# Side-chain replacements in a minibinder against a putative oxidoreductase

The target was a putative oxidoreductase, or possibly one domain of it.

Target sequence: MKQPEAAVINVSSALGIVPKESAPVYCATKAAIHSFSKSLRYQLEKTPVKVFEIIPSLVDTDMTRGRGKGKISPETLAKEVIKGLKKDNYEIRVGLVKILFLVNRVLPSLAERVIRNG

Starting binder sequence: SERRAAEYVEVGRRVARELGIPVVVVDFGGNSALILNLDLFPPEVRAILRRNYRQLAEFQARHGLAREPLASVPDPDDPERRVVRDFLDLLEQ

Predicted complex (target, then binder):
Amino acid sequence: MKQPEAAVINVSSALGIVPKESAPVYCATKAAIHSFSKSLRYQLEKTPVKVFEIIPSLVDTDMTRGRGKGKISPETLAKEVIKGLKKDNYEIRVGLVKILFLVNRVLPSLAERVIRNG
Amino acid sequence: SERRAAEYVEVGRRVARELGIPVVVVDFGGNSALILNLDLFPPEVRAILRRNYRQLAEFQARHGLAREPLASVPDPDDPERRVVRDFLDLLEQ
Repeated sequence: MKQPEAAVINVSSALGIVPKESAPVYCATKAAIHSFSKSLRYQLEKTPVKVFEIIPSLVDTDMTRGRGKGKISPETLAKEVIKGLKKDNYEIRVGLVKILFLVNRVLPSLAERVIRNG
Repeated sequence: SERRAAEYVEVGRRVARELGIPVVVVDFGGNSALILNLDLFPPEVRAILRRNYRQLAEFQARHGLAREPLASVPDPDDPERRVVRDFLDLLEQ
């Protein structure tokens, strides 16, 4: 069976991978959650429980703090998560995070420049 | 924040309903951690989760981050909030 019997989903941030200048402790915390999620996934690998990570849009996580502008709805986010779980995509990158990760792989200095002062 | 935490609880609820499986969503980044229903996991998985999230919570506390992620999510009619609170209690001893 490809579907797990249960799922644990940790919420991290793209800032754990490409940090911004203004919040080093926050960015370090999100990097720790990213690494923690991968290690926990290994510990549960032989169980029917799978570990996934939601990597939300930077706008939704850091800049909107309950303001809602540019915000992804819980319904839309749930659809992205369901799609990820069905495909065993353990890192569910939401919205512009997908593009940021692609840019970071090909042109890391550009990704760093875009995020650093954001 | 409490609003952000409530939204992740709703995401977890929608995913669990659609897939027909228990889903636990943990929002950990100096805000709150949300666990939907720990009792649905086998005991050995619960022990693994408890051990690891306790260590993560202690790391966060050692670095001066806020440690009251679940106390600030107000929904008295949602039994999942009680389960999330119980998980933090287990982490603390």

All structures, and the judgements of binding drawn from them, were computed rather than measured.

## The first helix and the paired strand

Our calculations indicated that a mutant with phenylalanine in place of Glu7, isoleucine in place of Glu10, leucine in place of Val24 and phenylalanine in place of Ile48 was neutral toward complex formation. In the binder's first helix, position 7 traded a salt bridge with target Lys71 for broader packing around target Pro74, which position 10 still touched. Strand residue Leu24 added contact with target Val8, and second-helix Phe48 with target Leu40. These gains may have offset the lost polar bonds, and the starting sequence remained the working design.

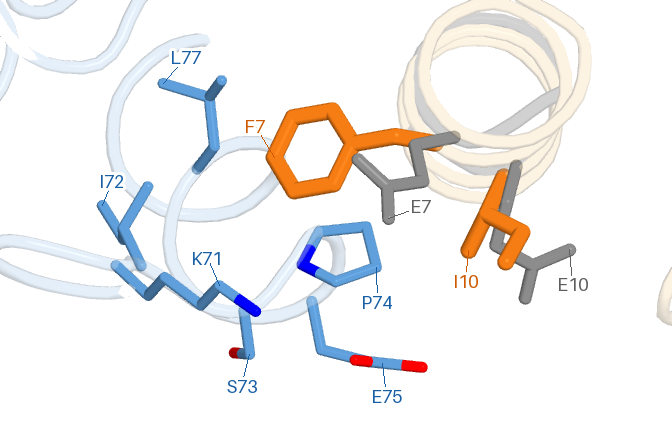
Phenylalanine in place of Glu7 and isoleucine in place of Glu10 near target Lys71, Pro74 and Leu77, with old side chains gray, new ones orange and target residues blue. Only one of the repeated predictions is pictured each time, with dashes for its possible hydrogen bonds; only those that persist from model to model count as bonds in the text.

Modeling suggested that, with methionine in place of Leu19, alanine in place of Pro22, leucine in place of Val26 and proline in place of Arg51, the binder retained its affinity. Met19, at the end of the first helix, reached target Ile82 as well as Leu85. Ala22, with a backbone amide hydrogen that proline lacks, gained a hydrogen bond to target Glu5. Leu26 preserved the strand pairing, and Arg51 had only grazed the target. None was kept.

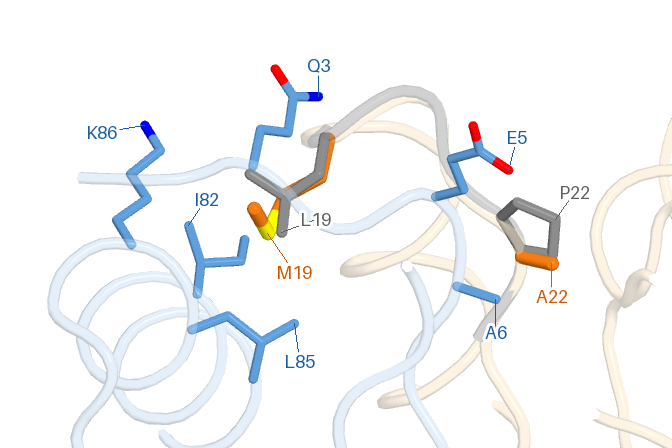
Methionine in place of Leu19 and alanine in place of Pro22, near target Glu5, Ala6, Ile82 and Leu85.

Leucine in place of Val15, valine in place of Glu18, leucine in place of Pro22 and tyrosine in place of Asn52 were assessed together, and the predicted verdict was a large loss. Binder Val15 had nestled against Ala78, Val81 and Ile82 of a target helix, while Asn52, in the binder's second helix, had hydrogen-bonded to target Gln43. The mutant could not be placed reliably on the target, so its contacts offered no explanation.

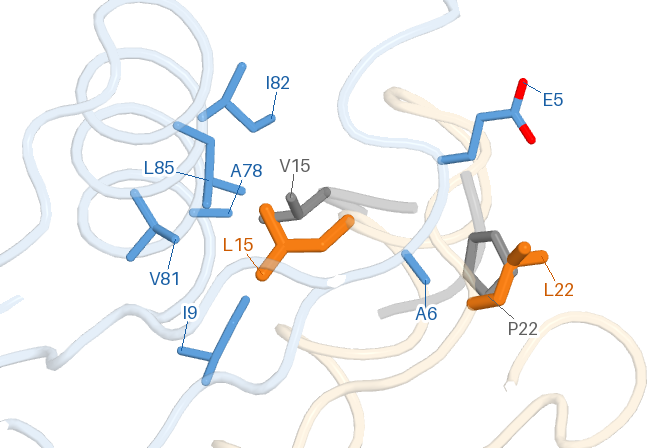
Leucine in place of both Val15 and Pro22, with target Ala6, Ala78, Val81 and Ile82.

## The periphery of the interface

Checked in silico, threonine in place of Asn31, alanine in place of Ser32, asparagine in place of His63 and isoleucine in place of Pro69 looked like an upgrade. These positions, in the second strand, second helix and following loop, made no stable target contact before or after. Binder Pro42 newly met target Glu5 and binder Phe59 met target Ala32, so the benefit was perhaps indirect. All four replacements entered the working design.

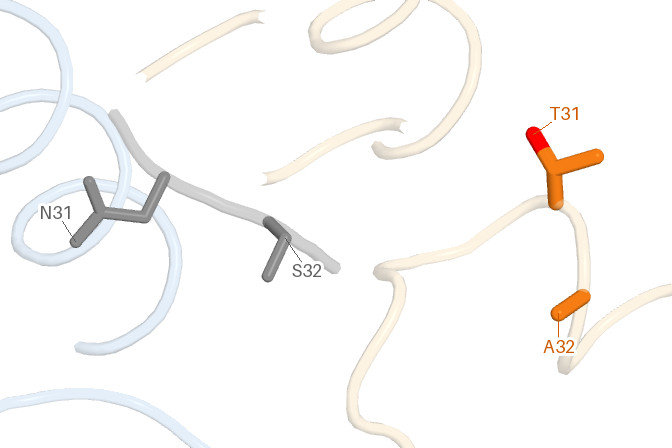
Alanine in place of Ser32 and threonine in place of Asn31, with the old binder laid onto the new pose and no target residue close enough to draw.

The mutant with methionine in place of Gln60 and tryptophan in place of Phe87 was predicted to keep its affinity. Met60, in the second helix, settled onto target Thr29 and Ile33, which glutamine had only brushed, but binder Phe59 left target Ala32. Trp87, in the third helix, stayed outside the interface. The working design was unchanged.

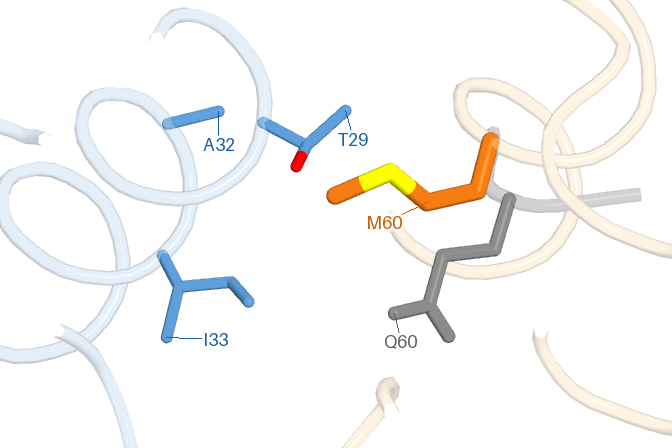
Methionine in place of Gln60 beside target Thr29, Ala32 and Ile33.

With leucine in place of Arg14, the modeled mutant behaved as an equivalent of the working design. Leucine preserved this first-helix position's packing on target Glu75 and Ala78 and added Pro74. The arginine's charge therefore seemed dispensable, although the replacement was not adopted.

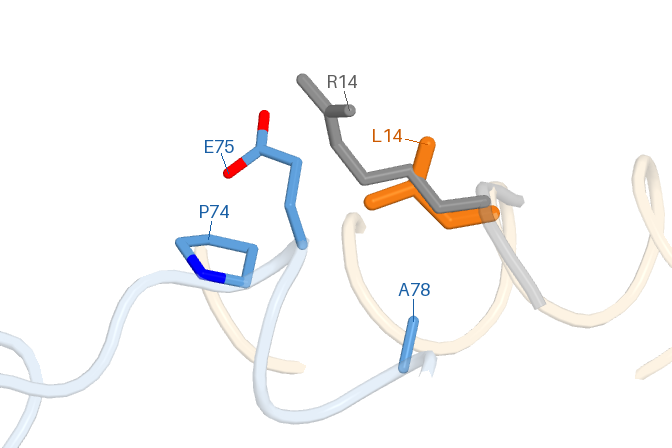
Leucine in place of Arg14 beside target Pro74, Glu75 and Ala78.

## The two helical contact faces

Our calculations indicated that alanine in place of Arg51, histidine in place of Tyr53, methionine in place of Leu56 and phenylalanine in place of Val83 together strongly disfavored complex formation. Tyr53, in the second helix, had lain against target Val8, Asn10, Phe36 and Leu40. The smaller, more polar histidine kept the hydrogen bond to Asn10 but packed only on Phe36. Met56 added target Ala32, and the other two positions were peripheral. Lost packing at position 53 was a plausible cause, though not an isolated one.

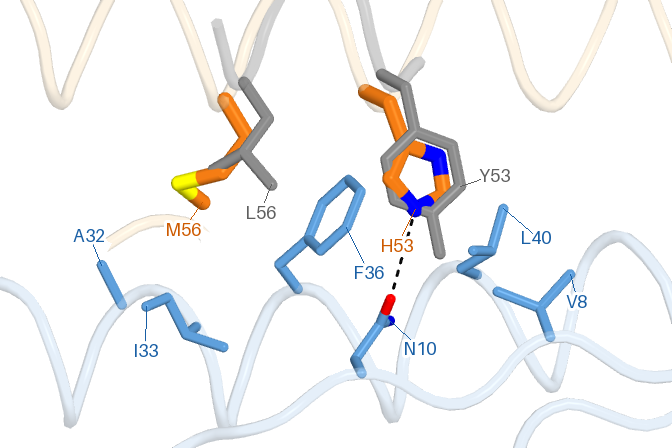
Histidine in place of Tyr53 and methionine in place of Leu56, near target Val8, Asn10, Phe36 and Leu40.

Modeling suggested that, with arginine in place of Val15 and serine in place of Glu92, the binder lost much of its affinity. Arg15 touched only target Ala78, having lost Val81 and Ile82, and the binder shifted, loosening other first-helix contacts. Position 92 lay outside the interface, so a long, charged side chain on this nonpolar patch was the likelier cause.

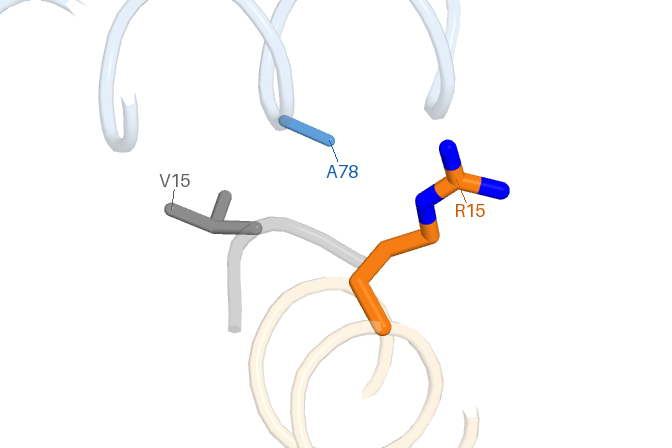
Arginine in place of Val15 near target Ala78, with the old binder laid onto the new pose.

For serine in place of Val11, valine in place of Leu19, glutamate in place of Leu56 and asparagine in place of Asp89, the computed verdict was neutral. In the first helix, the small, polar Ser11 gave up target Leu77 and Ala78, while Val19 exchanged target Leu85 for Val81 and Ile82. Glu56 still rested on target Phe36, and Asn89 made no contact. Losses and gains may have balanced, and the mutant was set aside.

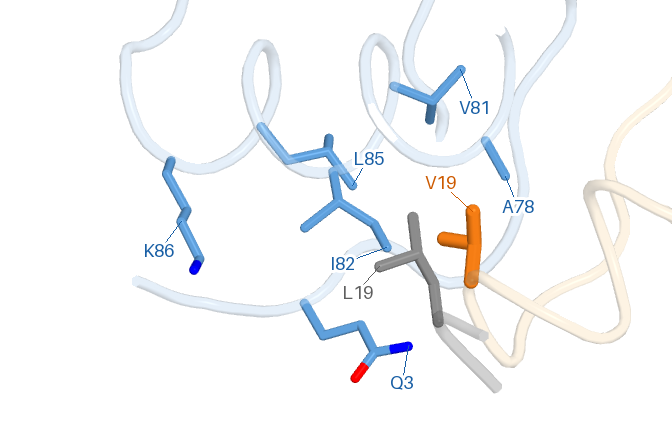
Valine in place of Leu19 near target Val81, Ile82 and Leu85.

In silico, isoleucine in place of Val23 with serine in place of Glu44 made no appreciable difference. The longer Ile23, in the first strand, touched target Ala7 as well as Ile9, while Ser44 lost only a glancing contact with target Pro48. Neither was retained.

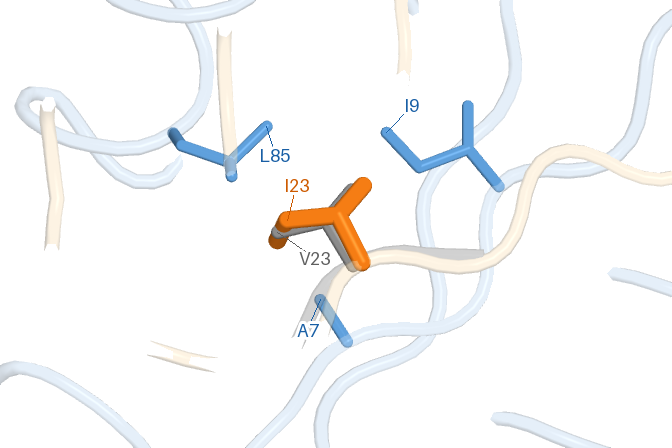
Isoleucine in place of Val23 beside target Ala7 and Ile9.

The mutant with leucine in place of Val11 and isoleucine in place of Val15 was expected to keep its affinity. Leu11 held target Leu77 and Ala78 but lost Pro74, and Ile15 held target Val81 and Ile82 but lost Ala78. Isoleucine shares valine's nonpolar, beta-branched shape, which may explain its tolerance at position 15. Both valines stayed in the working design.

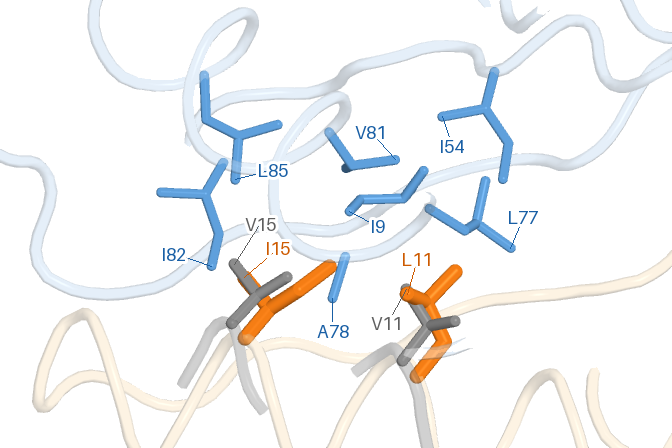
Isoleucine in place of Val15 and leucine in place of Val11, against target Leu77, Ala78, Val81 and Ile82.

With alanine in place of Glu18, leucine in place of Phe41, arginine in place of Asn52 and glutamate in place of Asp89, the modeled mutant behaved as a severely compromised binder. Loop residue Phe41 had covered target Ala6, Val8 and Val49, whereas leucine merely grazed Ala6. Ala18 nearly lost target Ile82, Arg52 reproduced the asparagine's contacts, and Glu89 made none. The missing aromatic ring was the most visible defect, although the other replacements could have contributed.

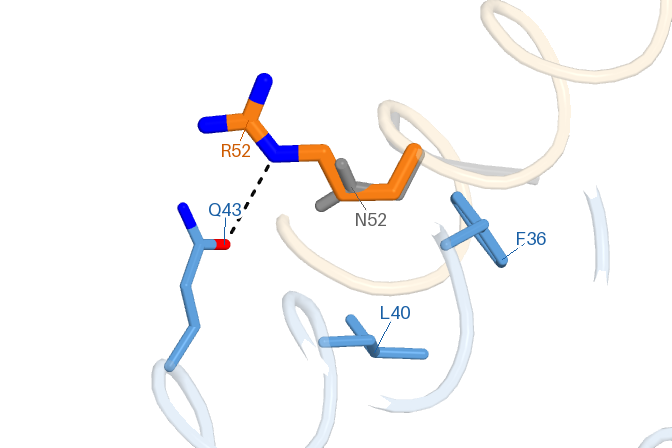
Arginine in place of Asn52 beside target Phe36, Leu40 and Gln43.

Our calculations indicated that tryptophan in place of Val24 with leucine in place of Tyr53 strongly disfavored complex formation. Trp24 maintained the backbone pairing with target Ala7 and Ile9. Leu53, lacking a hydroxyl, lost the hydrogen bond to target Asn10 and, like histidine, packed only on target Phe36. This again implicated the loss of tyrosine's reach, without clearing the bulky tryptophan.

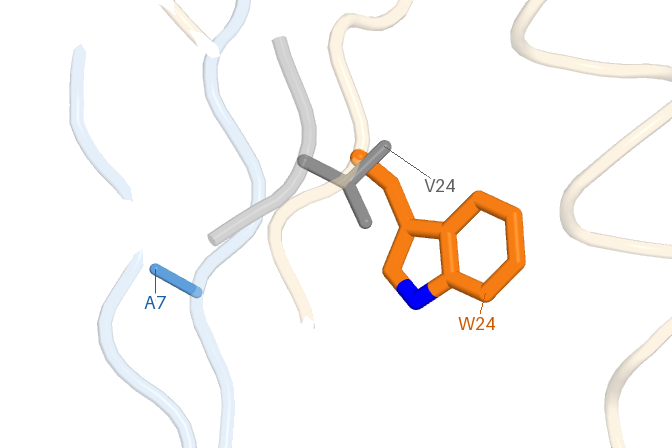
Tryptophan in place of Val24 near target Ala7.

Modeling suggested that, with isoleucine in place of Glu7 and glutamine in place of Glu18, the binder retained its affinity. Ile7 only skimmed target Ile72 and Pro74, and Gln18 lay on target Ile82 as glutamate had. Neither first-helix charge appeared essential, and the working design stood.

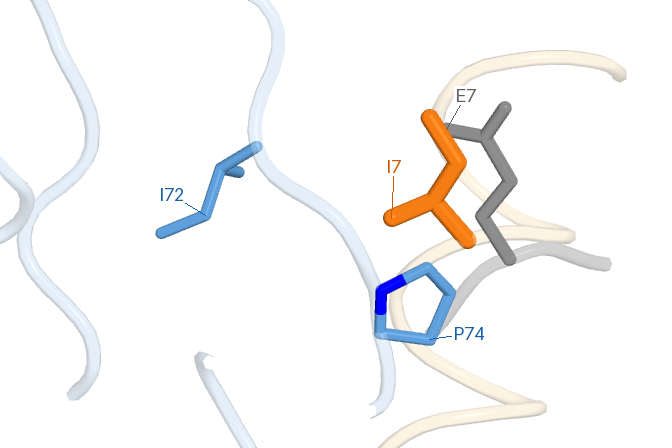
Isoleucine in place of Glu7 near target Ile72 and Pro74.

## The amino terminus, loops and strands

Tyrosine in place of Arg4 was assessed alone, and the predicted verdict was a gain. At the start of the first helix, arginine had found no lasting partner, whereas the tyrosine packed against target Met63, a pairing that suits an aromatic ring. Binder Leu19 also gained target Ile82, and binder Leu34 gained target Val8. This mutant became the working design.

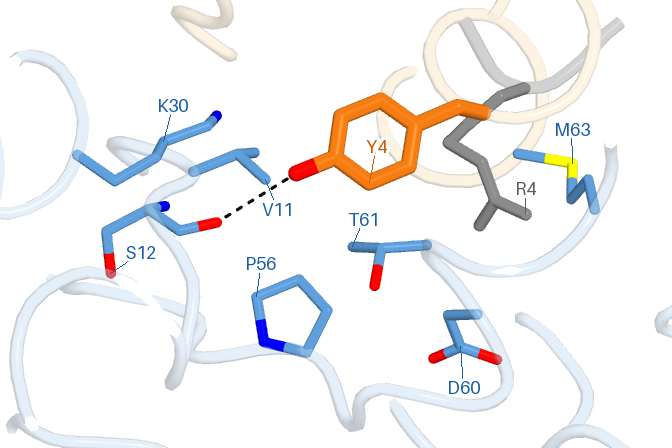
Tyrosine in place of Arg4 near target Lys30, Asp60, Thr61 and Met63.

Checked in silico, glutamine in place of Leu65 looked neutral. The polar side chain gave up this loop's contact with target Thr29, while binder Tyr4 added target Thr61. The loop contact seemed to matter little, but leucine was kept.

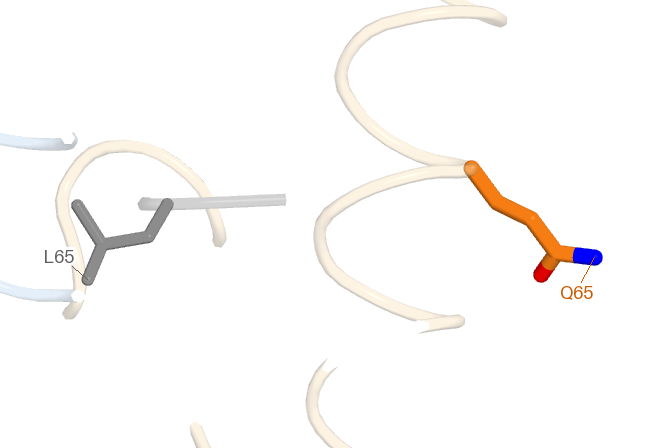
Glutamine in place of Leu65, with the old binder laid onto the new pose and no target residue close enough to draw.

The mutant with arginine in place of Tyr4 and tyrosine in place of Arg82 was predicted to gain affinity, and it became the working design. Restoring Arg4 removed the contact with target Met63, and Tyr82, in the fourth strand, made no stable target contact. The binder nevertheless shifted, with Thr31 and Ala32 of its second strand now hydrogen-bonding to the backbone of target Val11. Tyr82 alone distinguished this mutant from the working design that preceded Tyr4, so it presumably acted indirectly, by favoring this arrangement.

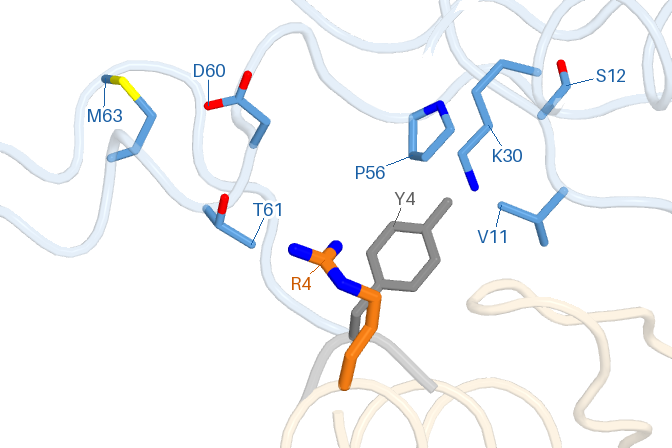
Arginine in place of Tyr4 near target Lys30, Asp60, Thr61 and Met63.

With glycine in place of Val15 and phenylalanine in place of Leu36, the modeled mutant behaved as a much weaker binder. Glycine, which has no side chain and tends to destabilize helices, abandoned target Ala78 and Val81. Phe36, in the second strand, kept its backbone bond to target Ala7 but lost the leucine's packing on target Ile9 and Leu85. The binder moved, and either replacement could have been responsible.

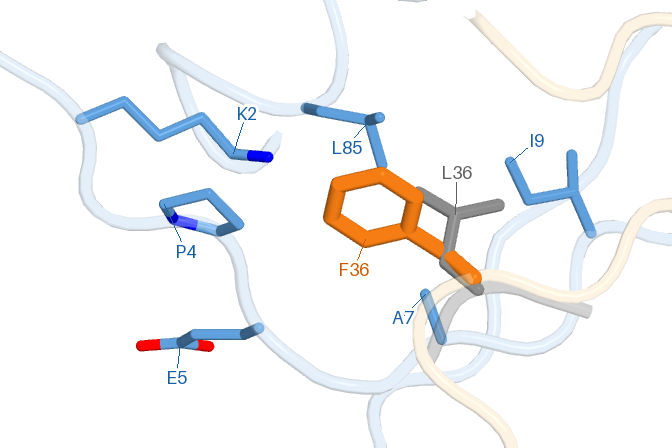
Phenylalanine in place of Leu36 near target Glu5, Ala7, Ile9 and Leu85.

Our calculations indicated that leucine in place of Arg14, glutamine in place of Ala33, tyrosine in place of Leu34 and isoleucine in place of Leu65 together disfavored complex formation. Gln33 still touched target Asn10, and Tyr34 added target Val11 to its contact with Ile9, but binder Leu36 lost target Leu85. Leu14 again reached target Pro74, and Ile65 left target Thr29. Because similar changes at positions 14 and 65 had been neutral in earlier designs, crowding along the second strand was a tentative explanation. The mutant was not kept.

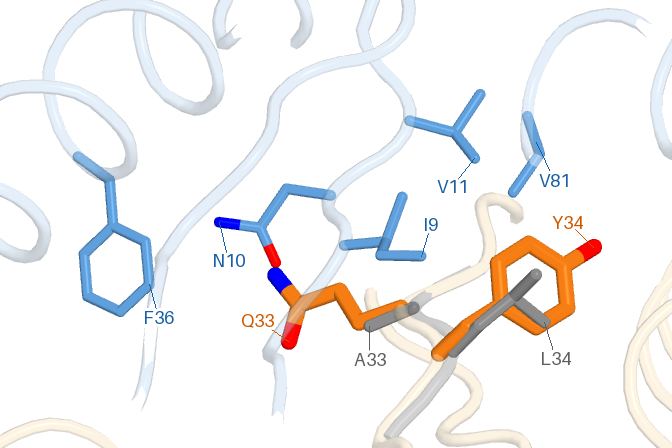
Tyrosine in place of Leu34 and glutamine in place of Ala33, beside target Ile9, Asn10 and Val11.

## The complex as a whole

The best design carried threonine in place of Asn31, alanine in place of Ser32, asparagine in place of His63, isoleucine in place of Pro69 and tyrosine in place of Arg82. It was predicted to bind far better than the starting binder, with a confidently modeled interface.

Final binder sequence: SERRAAEYVEVGRRVARELGIPVVVVDFGGTAALILNLDLFPPEVRAILRRNYRQLAEFQARNGLAREILASVPDPDDPERYVVRDFLDLLEQ

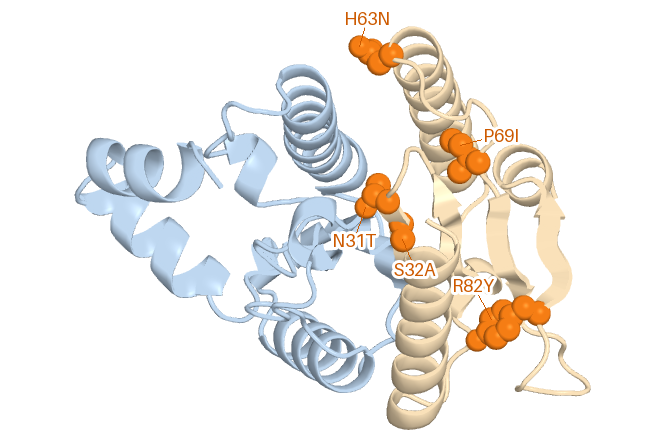
The whole final complex, with the target pale blue, the binder pale orange and side chains that differ from the start as orange spheres.

## What the target wants from a binder

The predictions favored a binder strand paired with the backbone of target Ala7, Ile9 and Val11, flanked by two helices. In the best design, binder Ala32, Leu34 and Leu36 supplied that pairing, supported by Thr31. Mutants with bulkier residues at positions 33, 34 or 36 fared worse, though none was tested alone.

On the first helix, the predictions favored valine or isoleucine at position 15, facing the target's nonpolar patch around Val81. Mutants containing leucine, arginine or glycine there all fared far worse. On the other flank, they favored aromatic Phe41 over target Ala6, Val8 and Val49, Tyr53 against target Asn10 and Phe36, and the small, polar Asn52 beside target Gln43. Every mutant that altered one of these three, always alongside other replacements, suffered a large predicted loss.

Binder positions 7, 11, 14, 19 and 65 were more tolerant, and extra nonpolar contact at the margins seldom helped, Tyr4 being the exception. The predictions favored preserving the central side chains, keeping charge off the patch under Val15, and exploring positions outside the contact surface, where every retained replacement had originally lain.